The target is a TPM domain-containing protein from Bdellovibrionota, possibly just one domain of it.

Target sequence: MRSPKVEGASEEHEPTPILRALRFVAKKSTGEVRVHVSRDRFEKDPMGTALRLFEEFGMTRTTDRNAVLVYLNRATRRFAVIADEGVHRAVGQKYWDGLAANFSEDLRGTHFENAIALLVFSVGTTLAKKFPRD

Starting minibinder: MSEEERRRRMREIAERAARVVESIERLRERRRREERRSGRRRSDDEDLARFFMDTTFAELVRAFLEAYAEGDVEDMEFLLLLLEALEERLRAQ

The two are predicted to dock like this:
């Protein structure tokens, strides 16, 4: 079943590549990025799942409406990225299409955490340009 | 960590990063040659994925150089890891 936190692939006890990427983004942007990893092999709708989690996590509460959820299902090798309306206004749909096309195969490899860290970096770089931390 | 020790680490990381960047550049050029030789027209999705990949690479290099200028060894190590991840992706196709 789905976890409400970044779990499955990440360890809370040591800095994983994903945690390092999240920390890097936090230094550069006011936008919040969150990663949620699921191993639910029966899940059929990663976008719908990610939307529900986005609401459950209260991610619309940022001042600039600039939070992003990266949802990953390791069992199905699928992902979804949910961005609040402030990010959508800043980047548009072509950005998300490119992200999906660029990273769709990476979840099949044995270095899954490095691939996700690279994805988080890419999103974070965009957030840093649109929502820089002073 | 002493200043001398920090400088030594920075040089080591930068040398590794330079080799990885050169490898990435060779892999990108090989892909361009194969695409030109094939004559196949890329889809809009393929064009967008390539643009996204090229942009990510440029930003990694920029971020690495900034970390180097600031003496931020931790960020240099992290960015090197990401450069290595990108190289691995390009080798896998």

The structures and binding effects described here all come from computation, and none has been measured.

Mutating the starting binder with Glu59→Tyr + Phe78→Trp is predicted to weaken binding sharply. Tyr59 still touches the target's Thr125 and Lys129, but it cannot form the salt bridge that glutamate made with that lysine, and it loses Phe121. Trp78 reaches more of the target than phenylalanine did, adding Phe121 and a hydrogen bond to the Pro17 backbone, while the binder's Asp75 and Leu79 come away from target Phe24. Either the lost charge pair or the larger ring could be responsible.

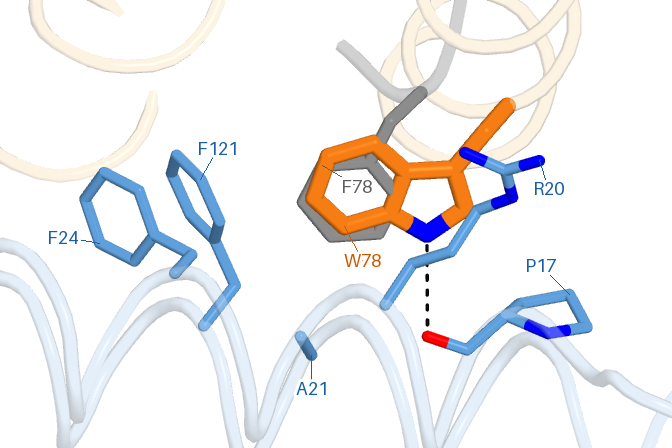
Phe78→Trp near target Pro17, Arg20, Ala21, Phe24 and Phe121, with the old side chain in gray, the new one in orange and target residues in blue. Throughout, dashed lines are the polar contacts of just the one model drawn; only those that persist from model to model count as bonds in the text.

With Phe52→Met + Leu60→Val, predicted affinity is higher. Met52 keeps the old ring's contacts with target Tyr95, Gly98 and Leu99 and gives up others, including Phe103 and Ser122. Val60 meets target Phe121 just as leucine did, and the binder's Gln93 gains a hydrogen bond to target Glu105. Slimmer hydrophobic side chains may let the helices settle more comfortably, though neither mutation can be credited alone. This mutant becomes the baseline.

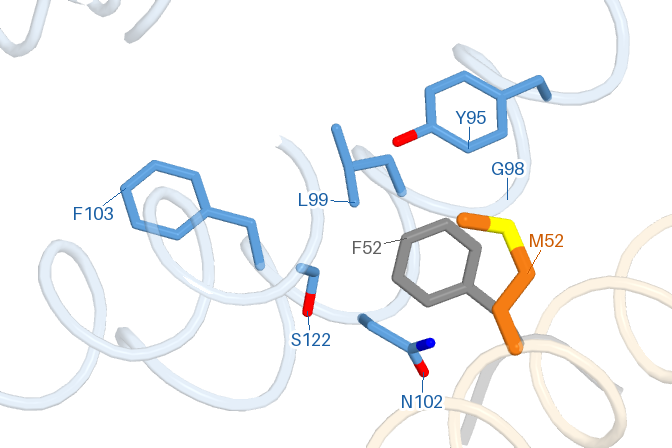
Phe52→Met among target Tyr95, Gly98, Leu99, Asn102, Phe103 and Ser122.

Met52→Ala + Leu82→Tyr makes the binder far less likely to bind, by the model, which finds no reliable arrangement for the complex. In the baseline, Leu82 nestles against the target's Ala117, Leu118 and Phe121, a greasy patch that may have no room for a ring tipped with a hydroxyl. Alanine at 52 also removes most of the side chain that reached target Tyr95 and Leu99, so there are two suspects.

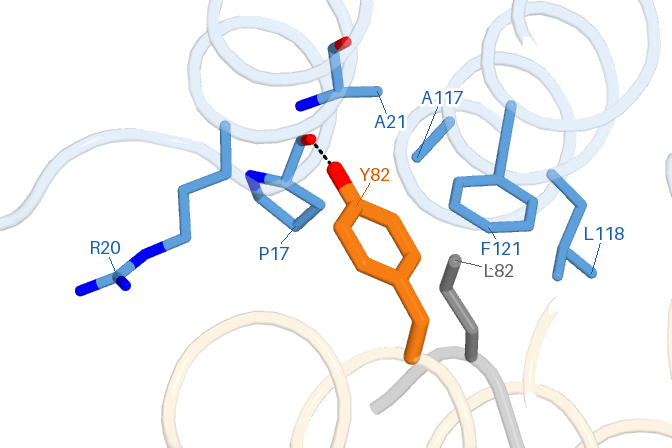
Leu82→Tyr, with target Ala117, Leu118 and Phe121 among the residues drawn.

Glu88→Ser leaves predicted affinity about where it was. The glutamate lay against target Thr110 and hydrogen-bonded to it, whereas the shorter serine bonds to the backbone of neighboring Gly109. Elsewhere, some salt bridges break and others form. One polar contact with this target loop seems about as good as another, and the baseline stays.

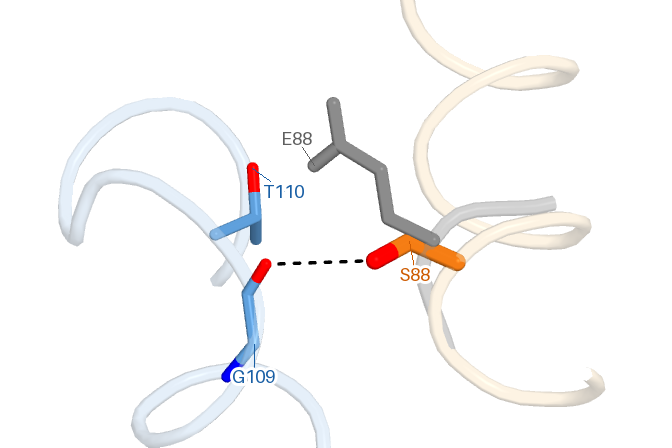
Glu88→Ser beside target Gly109 and Thr110.

Asp75→Gln is expected neither to help nor to hurt. Asp75 rested on target Phe24 and formed a salt bridge with Lys27, while the neutral glutamine only grazes Arg20 and Phe24. That charge pair apparently contributes little, as is common for salt bridges exposed to water.

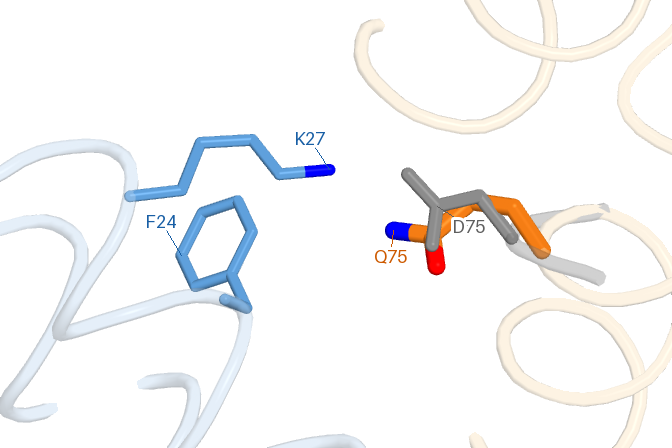
Asp75→Gln near target Phe24 and Lys27.

The double mutant Asp75→Ser + Leu82→Met is predicted to diminish binding. Ser75 has only a faint hold on target Phe24 and Lys27, and Met82 keeps Ala117 and Leu118 but loses Phe121. The binder's Glu88 and Gln93 also drop their hydrogen bonds to the target. Since the salt bridge at 75 was dispensable in the previous mutant, suspicion leans toward methionine filling the hydrophobic patch less well than branched leucine, but the pair does not prove it.

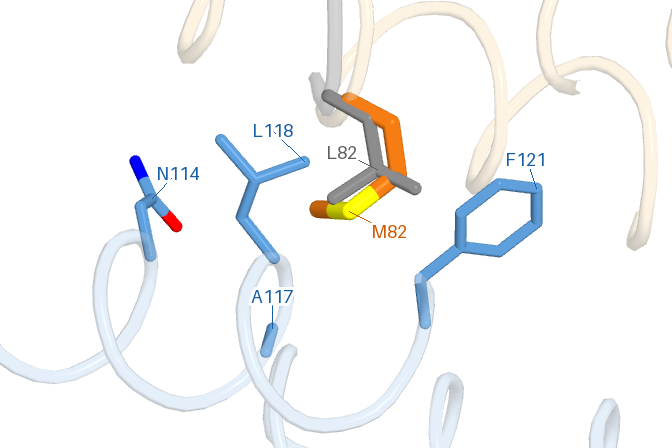
Leu82→Met with target Asn114, Ala117, Leu118 and Phe121.

Leu86→Gln is predicted to boost binding. Glutamine leans on target Leu118 as leucine did, and the binder's Ala49 picks up a contact with target Asn102. These small changes do not really explain the gain. One possibility is that the position is partly exposed, so that glutamine's carbons can cover Leu118 while its amide faces water. The mutation joins Met52 and Val60 in the new baseline.

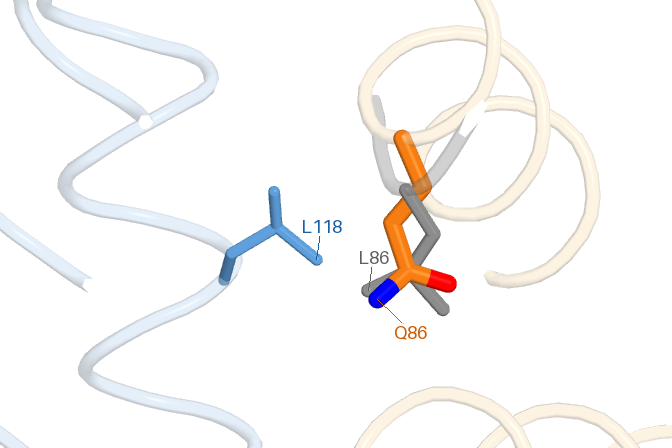
Leu86→Gln next to target Leu118.

Predicted affinity hardly moves with Ala63→Val. Alanine touched target Phe121, and the larger valine reaches Phe24 as well. However, the binder's Asp75 and Leu79 lose their contact with Phe24, so the extra bulk seems to trade one way of covering that ring for another. Ala63 is retained.

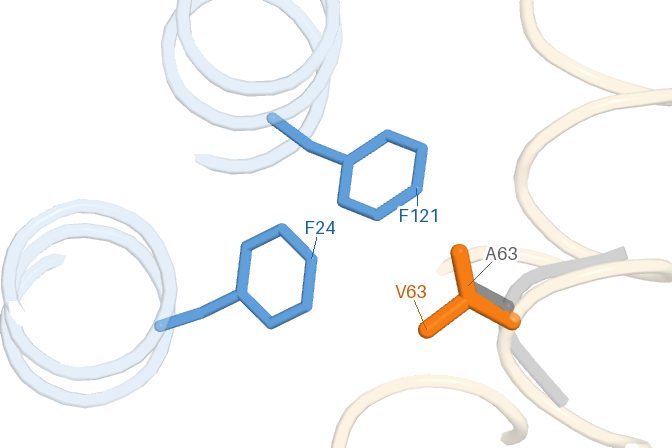
Ala63→Val with target Phe24 and Phe121.

Asp75→Leu is about as likely to bind as the baseline, by the model. Leucine stays against target Phe24 and forfeits the salt bridge with Lys27. A hydrophobic side chain ought to suit an aromatic neighbor, but the binder's Phe78 and Leu79 slip off the same ring, which may cancel any benefit.

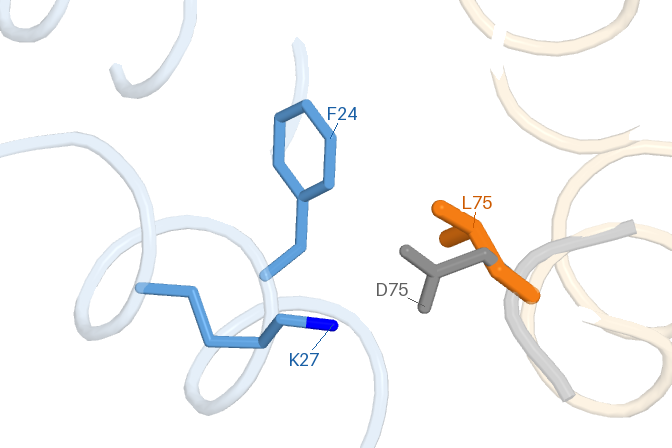
Asp75→Leu beside target Phe24 and Lys27.

Phe78→Asp is expected to hurt badly, and the model can no longer place the binder with confidence. Phe78 spread across the target's Arg20, Ala21 and Phe24. Aspartate could in principle pair with the arginine, but it cannot replace that broad nonpolar face, and burying its charge near Ala21 and Phe24 would probably be costly. This single mutation marks Phe78 as an anchor.

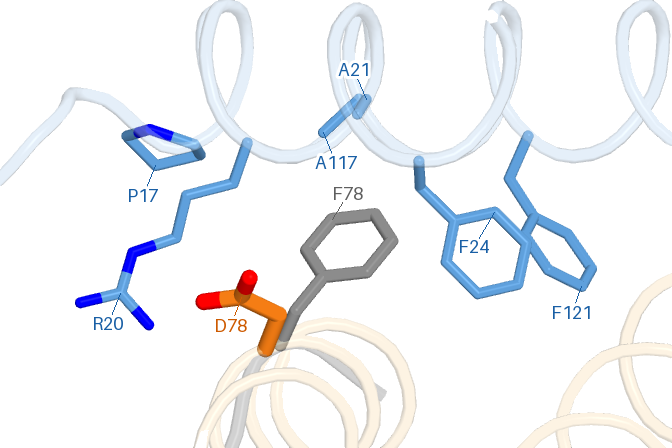
Phe78→Asp laid onto the earlier design's pose, near target Pro17, Arg20, Ala21, Phe24, Ala117 and Phe121.

For Asp45→Tyr + Thr56→Tyr, predicted affinity is lower. Asp45 only brushed target Ala101, while Tyr45 sits against it and hydrogen-bonds to Glu105. Tyr56 contacts target Asn102 and Ser122 but lacks threonine's hydrogen bond to Ser122. Meanwhile, the binder's Met52 loses target Tyr95 and Leu99, and Ala49 loses Asn102. The added rings may prop this helix away from the surface, though their separate effects are unknown.

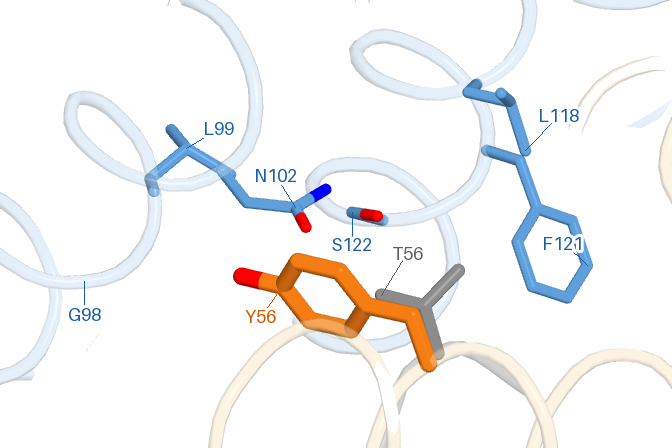
Thr56→Tyr with target Gly98, Leu99, Asn102, Leu118, Phe121 and Ser122.

Glu88→Thr has no appreciable effect on predicted binding. Threonine remains in contact with target Thr110 without the hydrogen bond that glutamate made, and the rest of the interface holds. Neither that bond nor the negative charge appears necessary.

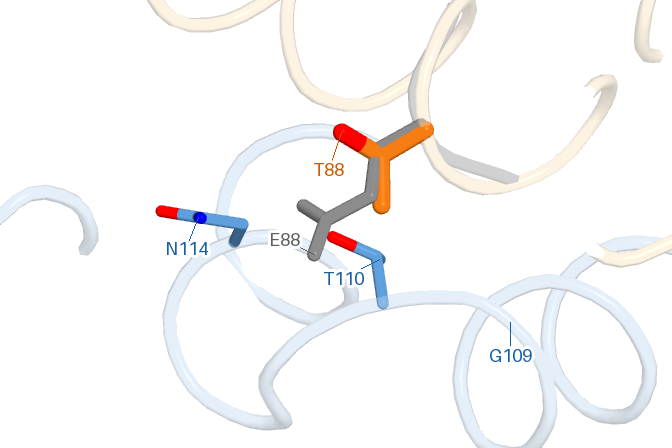
Glu88→Thr near target Gly109, Thr110 and Asn114.

Combining Asp75→Tyr + Arg89→His is predicted to weaken binding greatly. Arg89 formed a salt bridge with target Asp106 and a hydrogen bond with Asn102. Histidine, shorter and mostly uncharged, hydrogen-bonds to Asp106 but no longer reaches Asn102. Tyr75 lies on target Phe24 with no salt bridge to Lys27, and the binder's Phe78 and Leu79 lose Phe24. Leu75 caused similar losses at no predicted cost, so those alone are unlikely to explain the drop, and the blame cannot be assigned to either mutation.

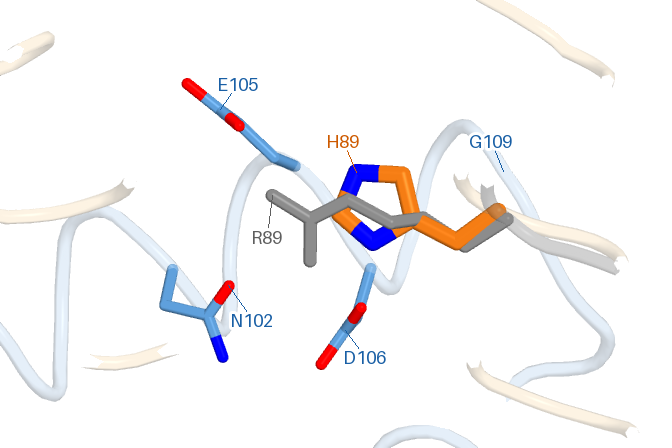
Arg89→His facing target Asn102, Glu105, Asp106 and Gly109.

Leu79→Gly + Ala85→Ser comes out roughly level with the baseline in predicted affinity. Glycine abandons leucine's contacts with target Phe24 and Phe121, and Ser85 merely skims Thr110, Asn114 and Leu118, where alanine sat against Asn114. Neighbors may compensate, since the binder's Ala63 now touches Phe24 and its Phe78 touches Phe121. Leu79 seems more expendable than its place between two aromatic rings would suggest.

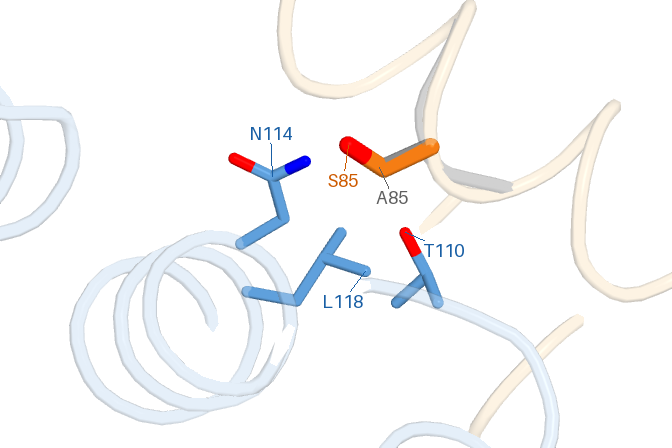
Ala85→Ser near target Thr110, Asn114 and Leu118.

On its own, Leu82→Tyr leaves the design far less likely to bind, by the model, with no dependable binding orientation. The mutation is therefore damaging even without the Ala52 that accompanied it earlier. The patch formed by target Ala117, Leu118 and Phe121 appears to fit leucine closely, and tyrosine is probably too long, too rigid or too polar at its tip.

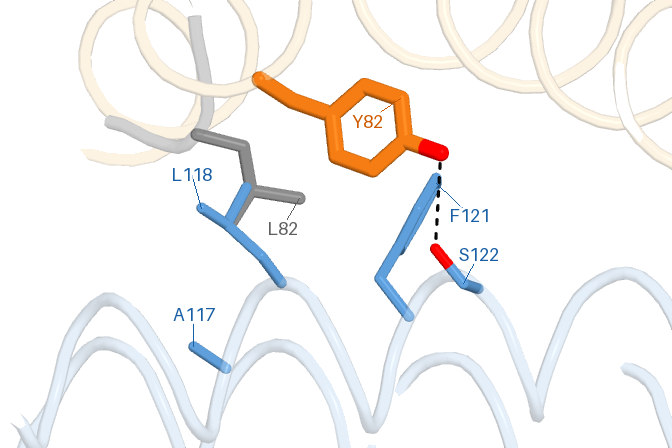
Leu82→Tyr with target Ala117, Leu118, Phe121 and Ser122.

Glu88→Asn + Arg89→Val is predicted neither to strengthen nor to weaken binding. Asn88 makes only glancing contact with target Gly109 and Thr110. Val89 gives up arginine's salt bridge and hydrogen bond, resting instead against target Asp106, Gly109 and Thr110, and the binder's Ala85 gains Leu118. Close packing can apparently stand in for those polar links, so losing the Asp106 salt bridge is not a sufficient explanation for the earlier His89 mutant either.

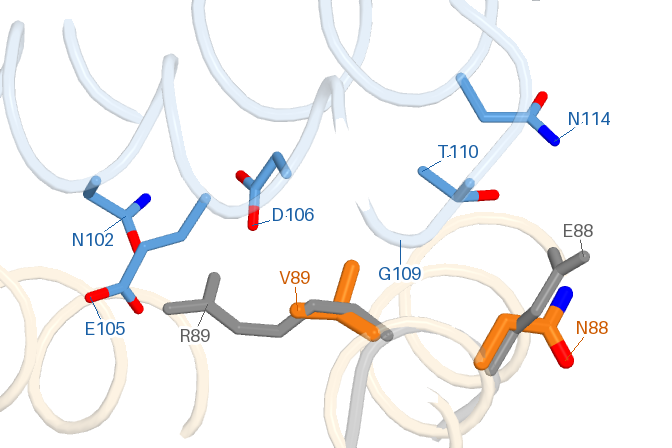
Glu88→Asn + Arg89→Val near target Asn102, Glu105, Asp106, Gly109, Thr110 and Asn114.

Predicted affinity is much lower for Asp75→Pro + Phe78→Tyr, and no trustworthy complex emerges. Proline removes the salt bridge to target Lys27 and could distort the start of the binder's third helix. Tyrosine adds a hydroxyl to the ring that lay on target Arg20, Ala21 and Phe24, where it may find neither space nor a partner. Either could be enough.

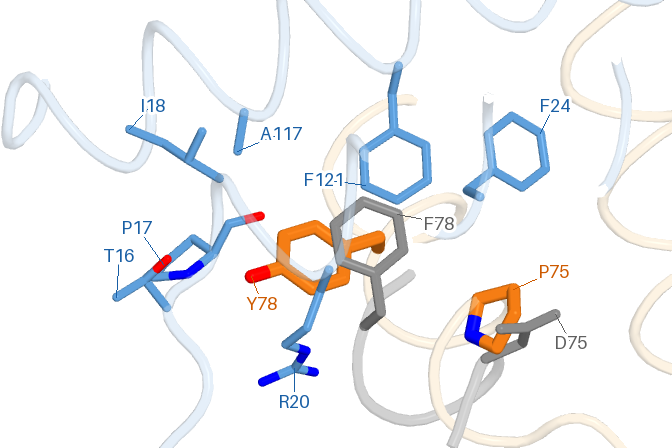
Asp75→Pro + Phe78→Tyr, with target Pro17, Arg20, Phe24 and Phe121 among the residues drawn.

Met52→Ser + Ala92→Ser is expected to make little difference. Ser52 keeps target Gly98 and Asn102 but falls short of Tyr95 and Leu99, while position 92 is only lightly in touch with target Gly109 before and after. A large hydrophobic side chain thus seems optional at 52. If that position contributed to the earlier gain, shedding phenylalanine may have mattered more than acquiring methionine.

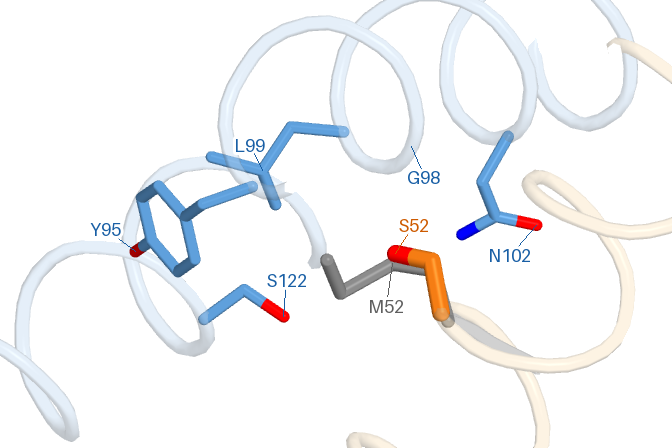
Met52→Ser with target Tyr95, Gly98, Leu99, Asn102 and Ser122.

Glu88→Arg is predicted to diminish binding. Arginine still hydrogen-bonds to target Thr110 but no longer lies snugly against it. Farther away, the binder's Leu48 loses target Asp97, and Ala49 loses Ala101 and keeps Asn102 only through a new backbone hydrogen bond. Because serine, threonine and asparagine were tolerated at 88, the trouble is more plausibly arginine's length or positive charge than the absence of glutamate.

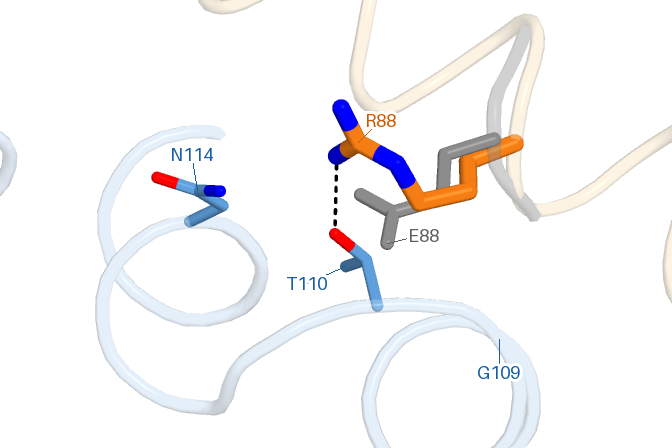
Glu88→Arg near target Gly109, Thr110 and Asn114.

The best design is the standing baseline, carrying Phe52→Met + Leu60→Val + Leu86→Gln. Its interface is modelled with confidence, and it is far more likely to bind than the starting design, by the model.

Final sequence: MSEEERRRRMREIAERAARVVESIERLRERRRREERRSGRRRSDDEDLARFMMDTTFAEVVRAFLEAYAEGDVEDMEFLLLLLEAQEERLRAQ

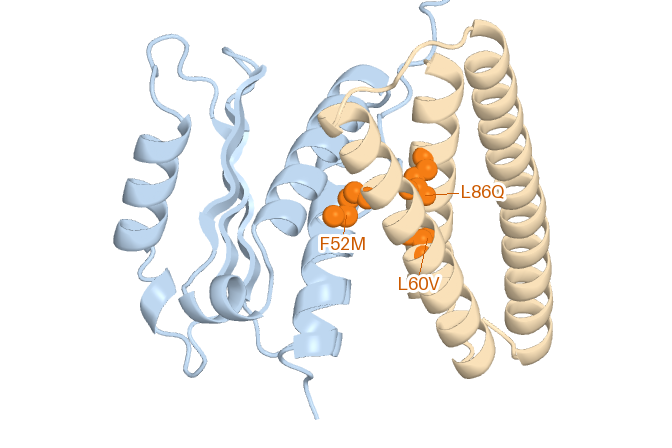
The whole final complex, with the target in pale blue, the binder in pale orange and the side chains that differ from the start as orange spheres.

The predictions favor a binder built around two hydrophobic anchors: phenylalanine at 78 against the target's Arg20, Ala21 and Phe24, and leucine at 82 against its Ala117, Leu118 and Phe121. Aspartate at 78 and tyrosine at 82 are each enough to undo the modelled complex. Every other replacement at these positions also fared worse, though always alongside a second mutation.

Around the anchors, the model prefers modest side chains. Methionine at 52, near target Tyr95 and Leu99, works well together with valine at 60 against Phe121, and polar glutamine beats leucine at 86 beside Leu118. It seems prudent to keep the binder's Thr56 bonded to target Ser122 and its Glu59 paired with Lys129, although neither was tested alone.

Binder positions 63, 75, 79, 85, 88 and 89 allow some freedom, and the salt bridges from 75 and 89 look replaceable. At 88, the predictions favor glutamate or a small polar residue over arginine. Above all, they argue against adding bulky rings to this interface: every mutant that introduced tyrosine or tryptophan has lower predicted affinity, even when the new ring makes extra contacts.